# Shaping a minibinder around a glycine-tipped tail

How does a protein grip a stretch of chain that offers so few side chains? The target, a putative molybdopterin converting factor from Azospirillum, ends in a nonpolar tail tipped with glycines, with aromatic rings and arginines nearby. A binder here must accommodate greasy surface, polar backbone and positive charge all at once.

Target sequence: MTIRVPTPLRGFVGGRDQVTVPGATVREALSALTAGQDAFRDRLFTAEGELRRFVNVYLGRDDVRRLGGLEAALPAGATLTLMVALAGG

Starting binder, 94 residues: SKEIEKLAEKYVEKAWKQAKENVKDEKEIKKVFVEEEEDEDKKELYLYHGLKDKNGIIVAAIEIPMSKYSKKDLKILSKKFEEEAKKRIEALKQ

The two are predicted to dock like this:
């Protein structure tokens, strides 16, 4: 499945605008995306393992929070799009 | 102050560019919001200036550390952001 990475996060993925990862749920896909990088994981998740409020994940055009959150199932060939708050400045 | 008002306009531009990436049509940008939130992991308060689509989904957000500004400056920044963003939303109805 494919994750579209917004500009503020591309430094974690070698500058790529999308990455292919395994995963049958949103949690699995995001865990695979951030694997081995504590800073990347902490940018998306709280210490309790929940998505930070101003981190949004879209399956197509649907906010996954409306589809069951991190445990939402992903169809084969799914695309997730990440959005994060931008630093003010 | 004029510097804080200019910063507000800068944030409106930044939020608008982000929102355009997250909507199929700029006319779907419908609401402006200003919210405070504490990041308990970092022990910091953040002010968020952002935009929502017609379904209430956040399509842009600017994260501002509240410790960087006085309470007075934060009020000016938020008020100006809301005013300028609302003007842009109204302009799209034409």
């Amino acid at each position: 499945m494919t994750i579209r990475v917004p500009t503020p996060l591309r430094g974690f993925v070698g500058g790529r605008d999308q990455v292919t990862v395994p995963g049958a749920t949103v949690r699995e896909a995001l865990s695979a995306l951030t694997a081995g990088q504590d800073a990347f994981r902490d940018r998306l998740f709280t210490a309790e393992g929940e998505l930070r409020r101003f981190v949004n994940v879209y399956l197509g055009r649907d906010d996954v929070r409306r589809l069951g959150g991190l445990e939402a199932a992903l169809p084969a060939g799914a695309t997730l799009t990440l959005m994060v708050a931008l630093a003010g400045g | 102050s004029k510097e804080i008002e200019k910063l507000a306009e800068k944030y409106v531009e930044k939020a608008w560019k982000q929102a355009k990436e997250n909507v199929k049509d700029e006319k779907e940008i419908k609401k402006v919001f200003v919210e405070e939130e504490e990041d308990e992991d970092k022990k910091e308060l953040y002010l968020y200036h952002g935009l929502k689509d017609k379904n209430g989904i956040i399509v842009a957000a600017i994260e501002i550390p509240m410790s960087k500004y006085s309470k007075k400056d934060l009020k000016i920044l938020s008020k100006k952001f809301e005013e300028e963003a609302k003007k842009r939303i109204e302009a799209l109805k034409q």

Every structure and outcome here comes from computation, and none from measurement. Each design modifies the running best, initially the starting binder, and all replacements are in the binder.

## 1. Asn55→Leu

The binder's loop residue Asn55 hydrogen-bonds through its backbone to the target's Arg66. Would leucine tighten or loosen the predicted grip?

Result: Neither, likely. Leu55 rests against target Arg66 instead, and the pose shifts. The trade appears even, and Asn55 stays.

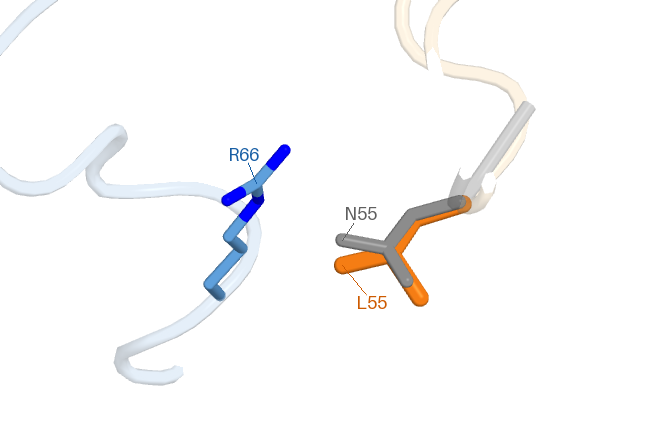
Asn55→Leu beside target Arg66, with the old binder laid onto the new pose, the old side chain gray, the new one orange and target residues blue. The close-ups each come from a single predicted structure, whose polar contacts are dashed; the text counts only contacts that most of the models share.

## 2. Gln18→Met + Ile58→Asn

Gln18, in the binder's first helix, touches target Met83 and Leu86 and hydrogen-bonds to the Val84 backbone. The binder's loop residue Ile58 lies against target Phe54, its backbone bonding to Asn56 and Tyr58. What is the predicted effect of replacing both?

Result: Negative. No reliable bound arrangement emerges, so contacts cannot show which replacement is responsible. Neither is kept.

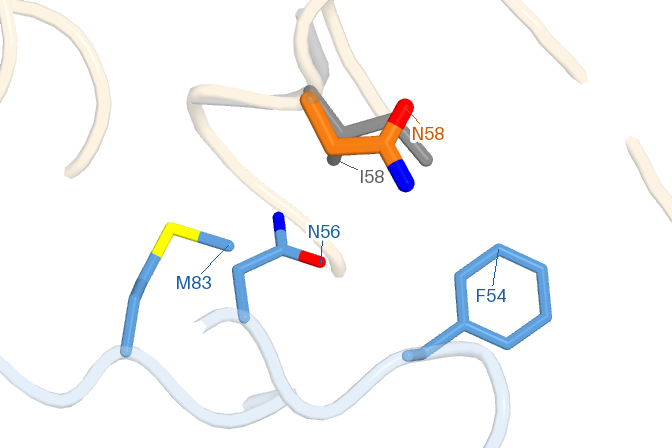
Ile58→Asn with target Phe54, Asn56 and Met83.

## 3. Ile58→Glu + Ala60→Thr

Binder Ile58 sits on target Phe54, while Ala60, in the binder's third strand, only grazes target Met83. What is the verdict on this pair?

Result: Unfavourable, with weaker predicted binding. Again the binder's placement is uncertain, and the pair is dropped. A polar side chain may suit the Phe54 ring poorly, though neither design changes position 58 alone.

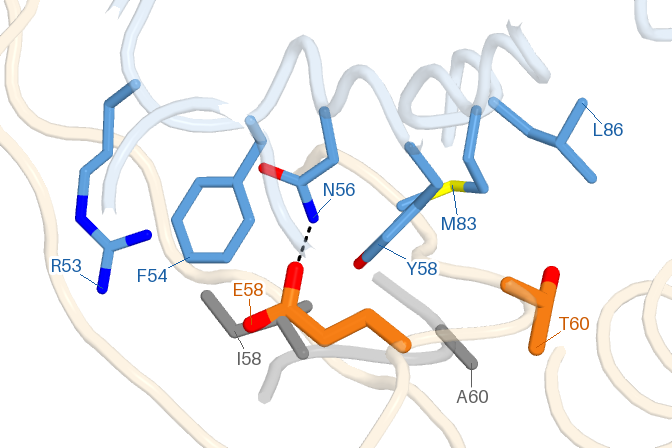
Ile58→Glu + Ala60→Thr with target Arg53, Phe54, Asn56, Tyr58, Met83 and Leu86.

## 4. Gln18→Met + Lys24→Trp

Binder Gln18 meets the target's tail at Met83, Val84 and Leu86, and Lys24, in a binder loop, leans on target Arg61. Is this variant likely to gain or lose affinity?

Result: It is predicted to gain, and becomes the running best. The pose shifts, with Met18 along target Ala85, Leu86 and Ala87, and Trp24 against target Arg61. Methionine plausibly suits the nonpolar tail, and an indole ring can lie against arginine, so either could help. In hindsight, Ile58→Asn looks the likelier problem in design 2.

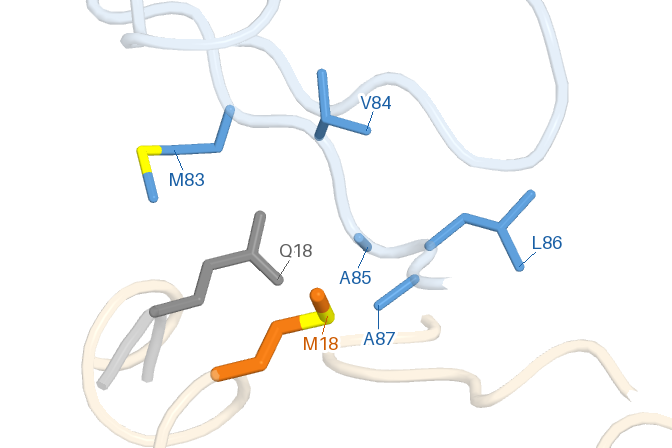
Gln18→Met beside target residues Met83 through Ala87.

## 5. Glu63→Ile

Glu63, in the binder's third strand, touches target Leu86 and pairs backbone to backbone with Ala87 and Gly89. Does the isoleucine variant retain less predicted affinity than the running best?

Result: No, it retains about the same. Ile63 makes the same contacts, probably because main-chain hydrogen bonds depend little on this side chain. Glu63 stays.

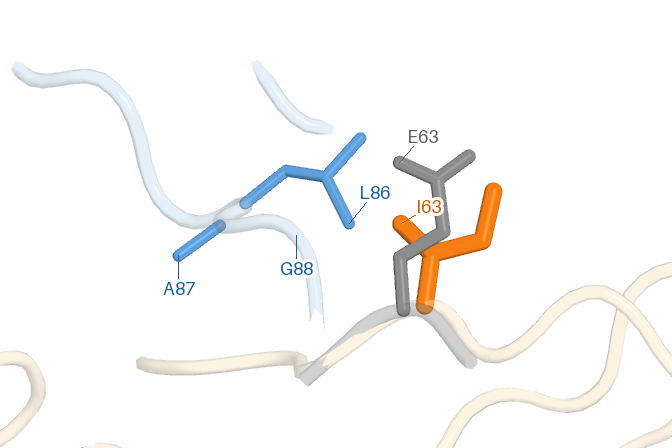
Glu63→Ile with target Leu86, Ala87 and Gly88.

## 6. Asn22→Met

Asn22, in the binder's first helix, hydrogen-bonds to target Asn56 and Tyr58 and touches Met83. Would methionine tighten or loosen the modelled grip?

Result: Tighten it, and Met22 is carried forward. It gives up those hydrogen bonds and nestles against target Tyr58, Met83, Val84 and Ala85. Covering this nonpolar patch is probably worth more than polar bonds that water can also supply.

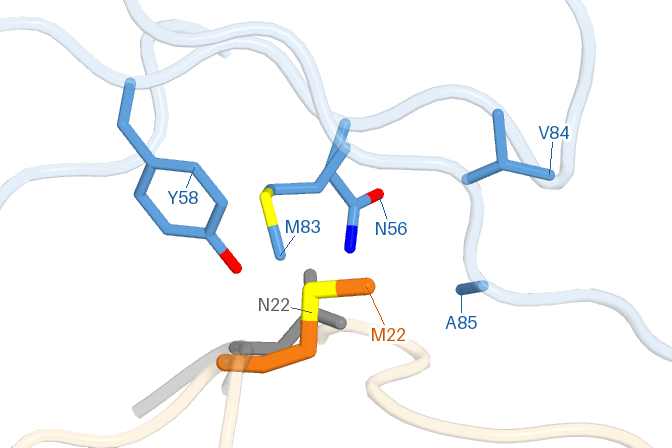
Asn22→Met with target Asn56, Tyr58, Met83, Val84 and Ala85.

## 7. Met18→Gln

Binder Met18 lies along target Ala85, Leu86 and Ala87. How does restoring glutamine affect predicted binding?

Result: Negatively. Gln18 regains its bond to the target's Val84 backbone but leaves Leu86, and binder Glu63 loses its pairing with target Ala87 and Gly89. This isolates a contribution from Met18, which stays and may help hold the tail in register.

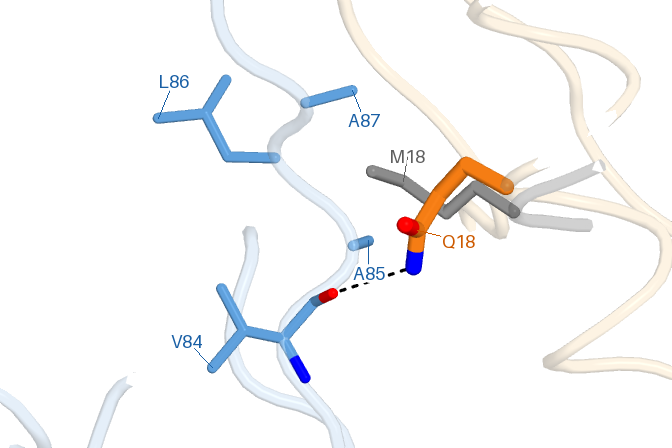
Met18→Gln beside target residues Val84 through Ala87.

## 8. Ile62→Trp + Glu63→Tyr

In the binder's third strand, Ile62 just brushes target Ala87, Gly88 and Gly89, while Glu63 touches target Leu86 and pairs with the tail's backbone. What is the verdict on aromatic rings at both positions?

Result: Unfavourable, with far weaker predicted binding, so both are dropped. The rings contact target Ala87 and Gly88 and the pairing survives, but binder Tyr11 and Lys14 lose their holds on target Gly89 and Gly88, respectively. The added bulk may ease the tip away from the helix.

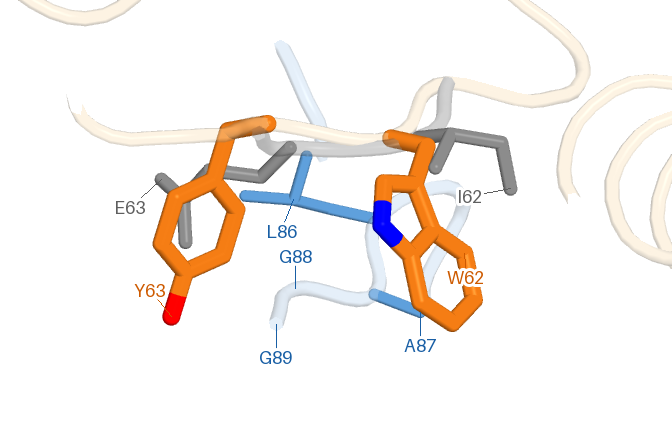
Ile62→Trp + Glu63→Tyr beside target residues Leu86 through Gly89.

## 9. Met18→Leu + Met22→Tyr

Binder Met18 covers target Ala85 through Ala87, and binder Met22 covers target Tyr58 and Met83 through Ala85. Is affinity likely to rise or fall with these replacements?

Result: It is predicted to fall, and the methionines stay. Leu18 misses target Ala87, and Tyr22 misses target Val84 and Ala85. Branched or rigid side chains may follow this surface less closely, though the two effects cannot be separated.

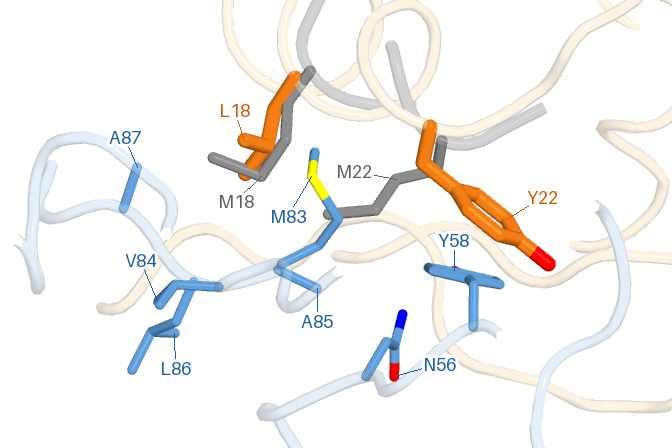
Met18→Leu + Met22→Tyr with target Asn56, Tyr58 and Met83 through Ala87.

## 10. Tyr11→Asn + Ala85→Ser

Tyr11, in the binder's first helix, touches target Gly89. The binder's own Ala85, in its second helix, has no lasting target contact. Does this variant retain less predicted affinity than the running best?

Result: No, it holds more, and both replacements are kept. Asn11 still meets target Gly89, and Ser85 stays out of the interface. Binder Lys14 gains contact with target Ala87, while binder Asn55 loses a hydrogen bond to target Arg66. A smaller residue 11 may give the tail room, but neither replacement can be credited alone.

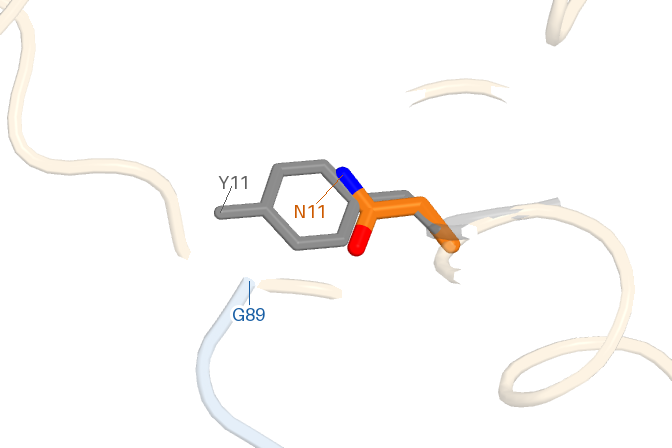
Tyr11→Asn beside target Gly89.

## 11. Trp24→Glu + Ile58→Leu

Binder Trp24 rests on target Arg61. Binder Ile58 touches target Arg53 and Phe54, its backbone bonding to Asn56. Would the pair tighten or loosen the predicted grip?

Result: Loosen it greatly, and neither is kept. Glu24 forms a salt bridge with target Arg61, but Leu58 loses target Arg53, and binder Asn11 loses target Gly89. An exposed charge pair may be poor compensation for the lost ring, or isoleucine's shape may matter.

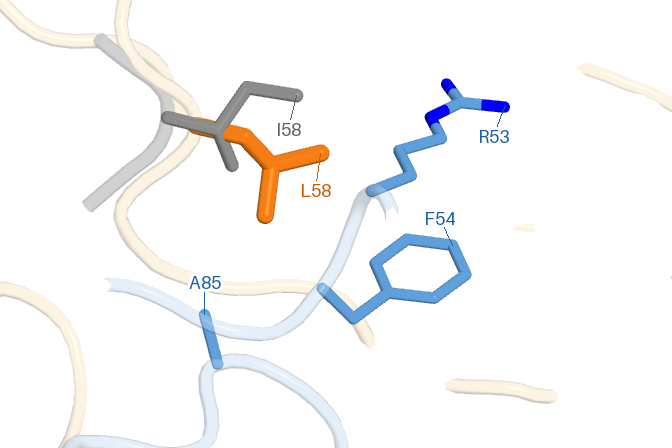
Ile58→Leu with target Arg53, Phe54 and Ala85.

## 12. Met18→Tyr

Binder Met18 spans target Ala85, Leu86 and Ala87. What is the predicted effect of tyrosine on binding?

Result: Strongly negative, so Met18 stays. Tyr18 loses target Leu86, as glutamine does in design 7, and binder Ile57 parts from target Arg65. A stiff ring probably cannot follow the tail as methionine's flexible chain does.

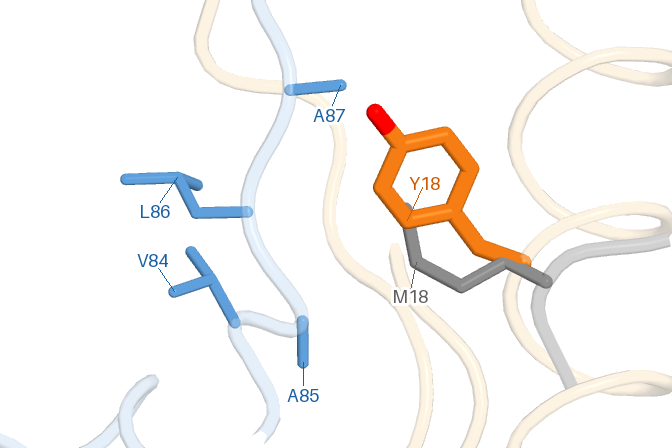
Met18→Tyr beside target residues Val84 through Ala87.

## 13. Glu82→Arg

Glu82, in the binder's second helix, makes no persistent contact with the target. What is the verdict on reversing its charge?

Result: Neutral, with predicted binding about unchanged. Arg82 also stays clear of the target, which probably explains why. Glu82 remains.

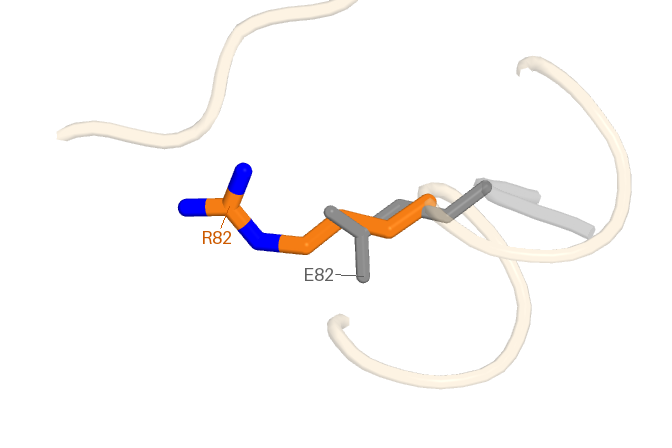
Glu82→Arg, with no target residue near enough to draw.

## 14. Glu63→Ser

Binder Glu63 touches target Leu86 and pairs with the backbone of Ala87 and Gly89. Is a serine variant likely to gain or lose affinity?

Result: Likely neither; predicted affinity holds, and Glu63 stays. Ser63 loses the Leu86 contact but keeps the pairing. With glutamate, isoleucine and serine faring alike, the backbone appears to do the work.

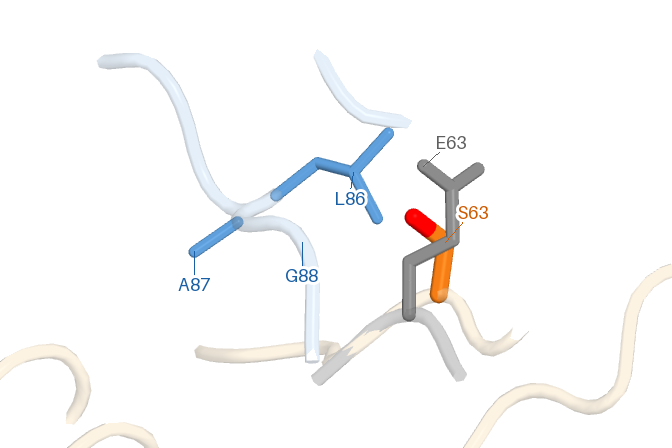
Glu63→Ser with target Leu86, Ala87 and Gly88.

## 15. Ile62→Trp

Binder Ile62 only skims target Ala87, Gly88 and Gly89. With tryptophan as the sole replacement, does the variant retain less predicted affinity than the running best?

Result: Yes, far less, and Ile62 stays. Trp62 presses on those residues, but binder Asn11 loses target Gly89, and binder Lys14 loses target Ala87 and Gly88. The ring seems to displace the helix's hold on the tip, which could also explain design 8.

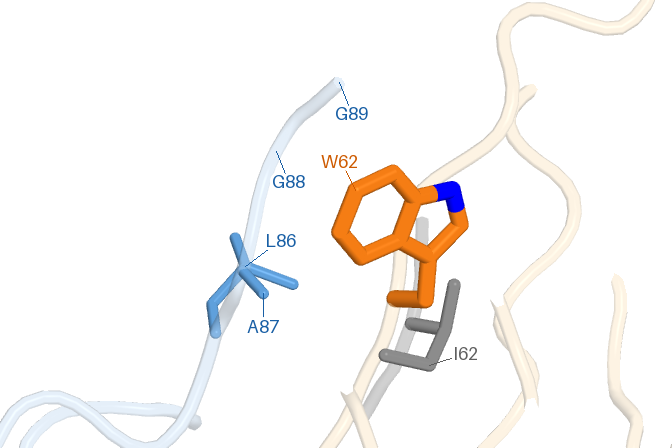
Ile62→Trp beside target residues Leu86 through Gly89.

## 16. Met66→Ile

Met66 lies in a binder loop, without sustained target contact. Would isoleucine tighten or loosen the modelled grip?

Result: Tighten it, giving a new running best. Ile66 makes no regular contact either. Elsewhere, binder Glu40 gains a salt bridge with target Arg52, while binder Glu37 loses its bridge with target Arg53. The effect may be indirect, as the contacts do not explain it.

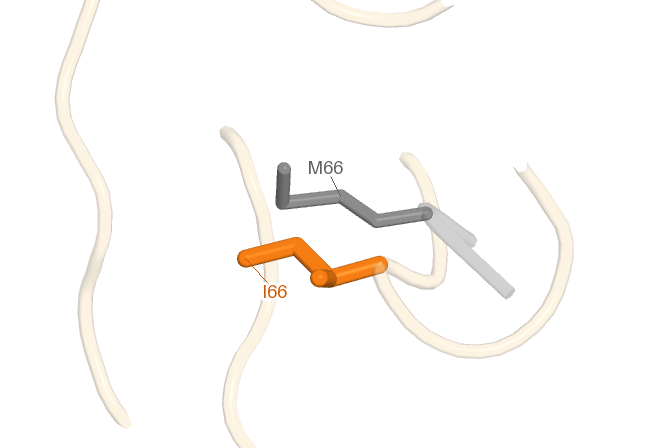
Met66→Ile, with no target residue near enough to draw.

## 17. Ile57→Arg + Ala61→Trp

The binder's loop residue Ile57 touches target Asp63. Ala61, in the binder's third strand, touches target Phe54 and pairs with the backbone of Ala85 and Ala87. What is the predicted effect of enlarging both?

Result: Strongly negative, and neither is kept. Arg57 reaches target Tyr58, Gly60 and Arg61. Trp61 covers target Phe54 and Met83 through Ala85, but the pose shifts and its backbone pairs with target Leu86 instead. The altered register may cost more than the new contacts repay, though either replacement could be responsible.

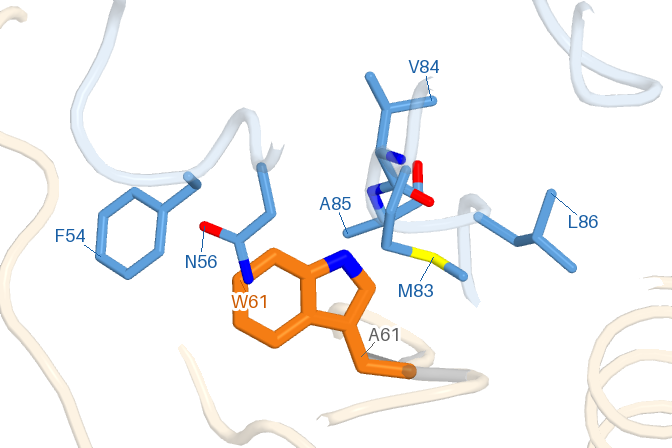
Ala61→Trp with target Phe54, Asn56 and Met83 through Leu86, the old binder laid onto the new pose.

## What this target wants from a binder

The overall best is design 16, predicted to bind far better than the start, with a confidently modelled interface. It carries Tyr11→Asn + Gln18→Met + Asn22→Met + Lys24→Trp + Met66→Ile + Ala85→Ser.

Final sequence: SKEIEKLAEKNVEKAWKMAKEMVWDEKEIKKVFVEEEEDEDKKELYLYHGLKDKNGIIVAAIEIPISKYSKKDLKILSKKFEEESKKRIEALKQ

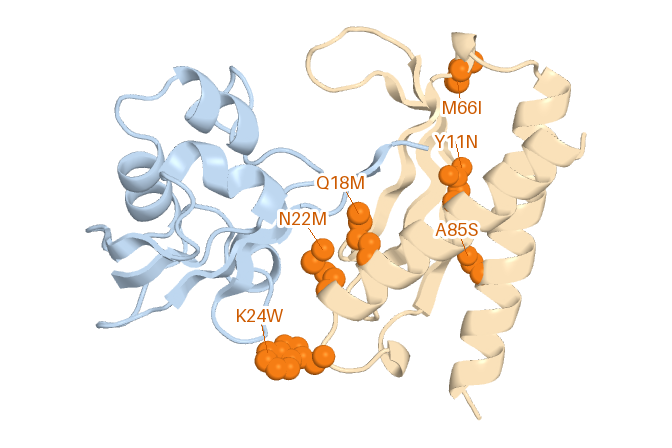
The final complex, with the target pale blue, the binder pale orange and side chains that differ from the start as orange spheres.

The predictions favour a binder that holds the target's tail between a helix and a strand. On the helix, positions 18 and 22 do best with flexible, nonpolar methionine, while Asn11 and Lys14 meet the tip. On the strand, positions 61 and 63 supply backbone hydrogen bonds, with small alanine retained at 61 and varied side chains tolerated at 63. Away from the interface, isoleucine is favoured at 66 for unclear reasons.

Around this core, binder Ile58 covers target Phe54 and binder Trp24 meets target Arg61. Both look worth keeping, although the evidence comes only from paired replacements. The binder's acidic Glu35, Glu40 and Asp41 complement target Arg52 and Arg53, but their importance is untested.

The predictions argue against glutamine or tyrosine at binder position 18 and tryptophan at 62, and less directly against replacing Ile58 or enlarging 57 and 61 together. Above all, they discourage added contacts that disturb the tail's pairing with the strand or its hold on the helix.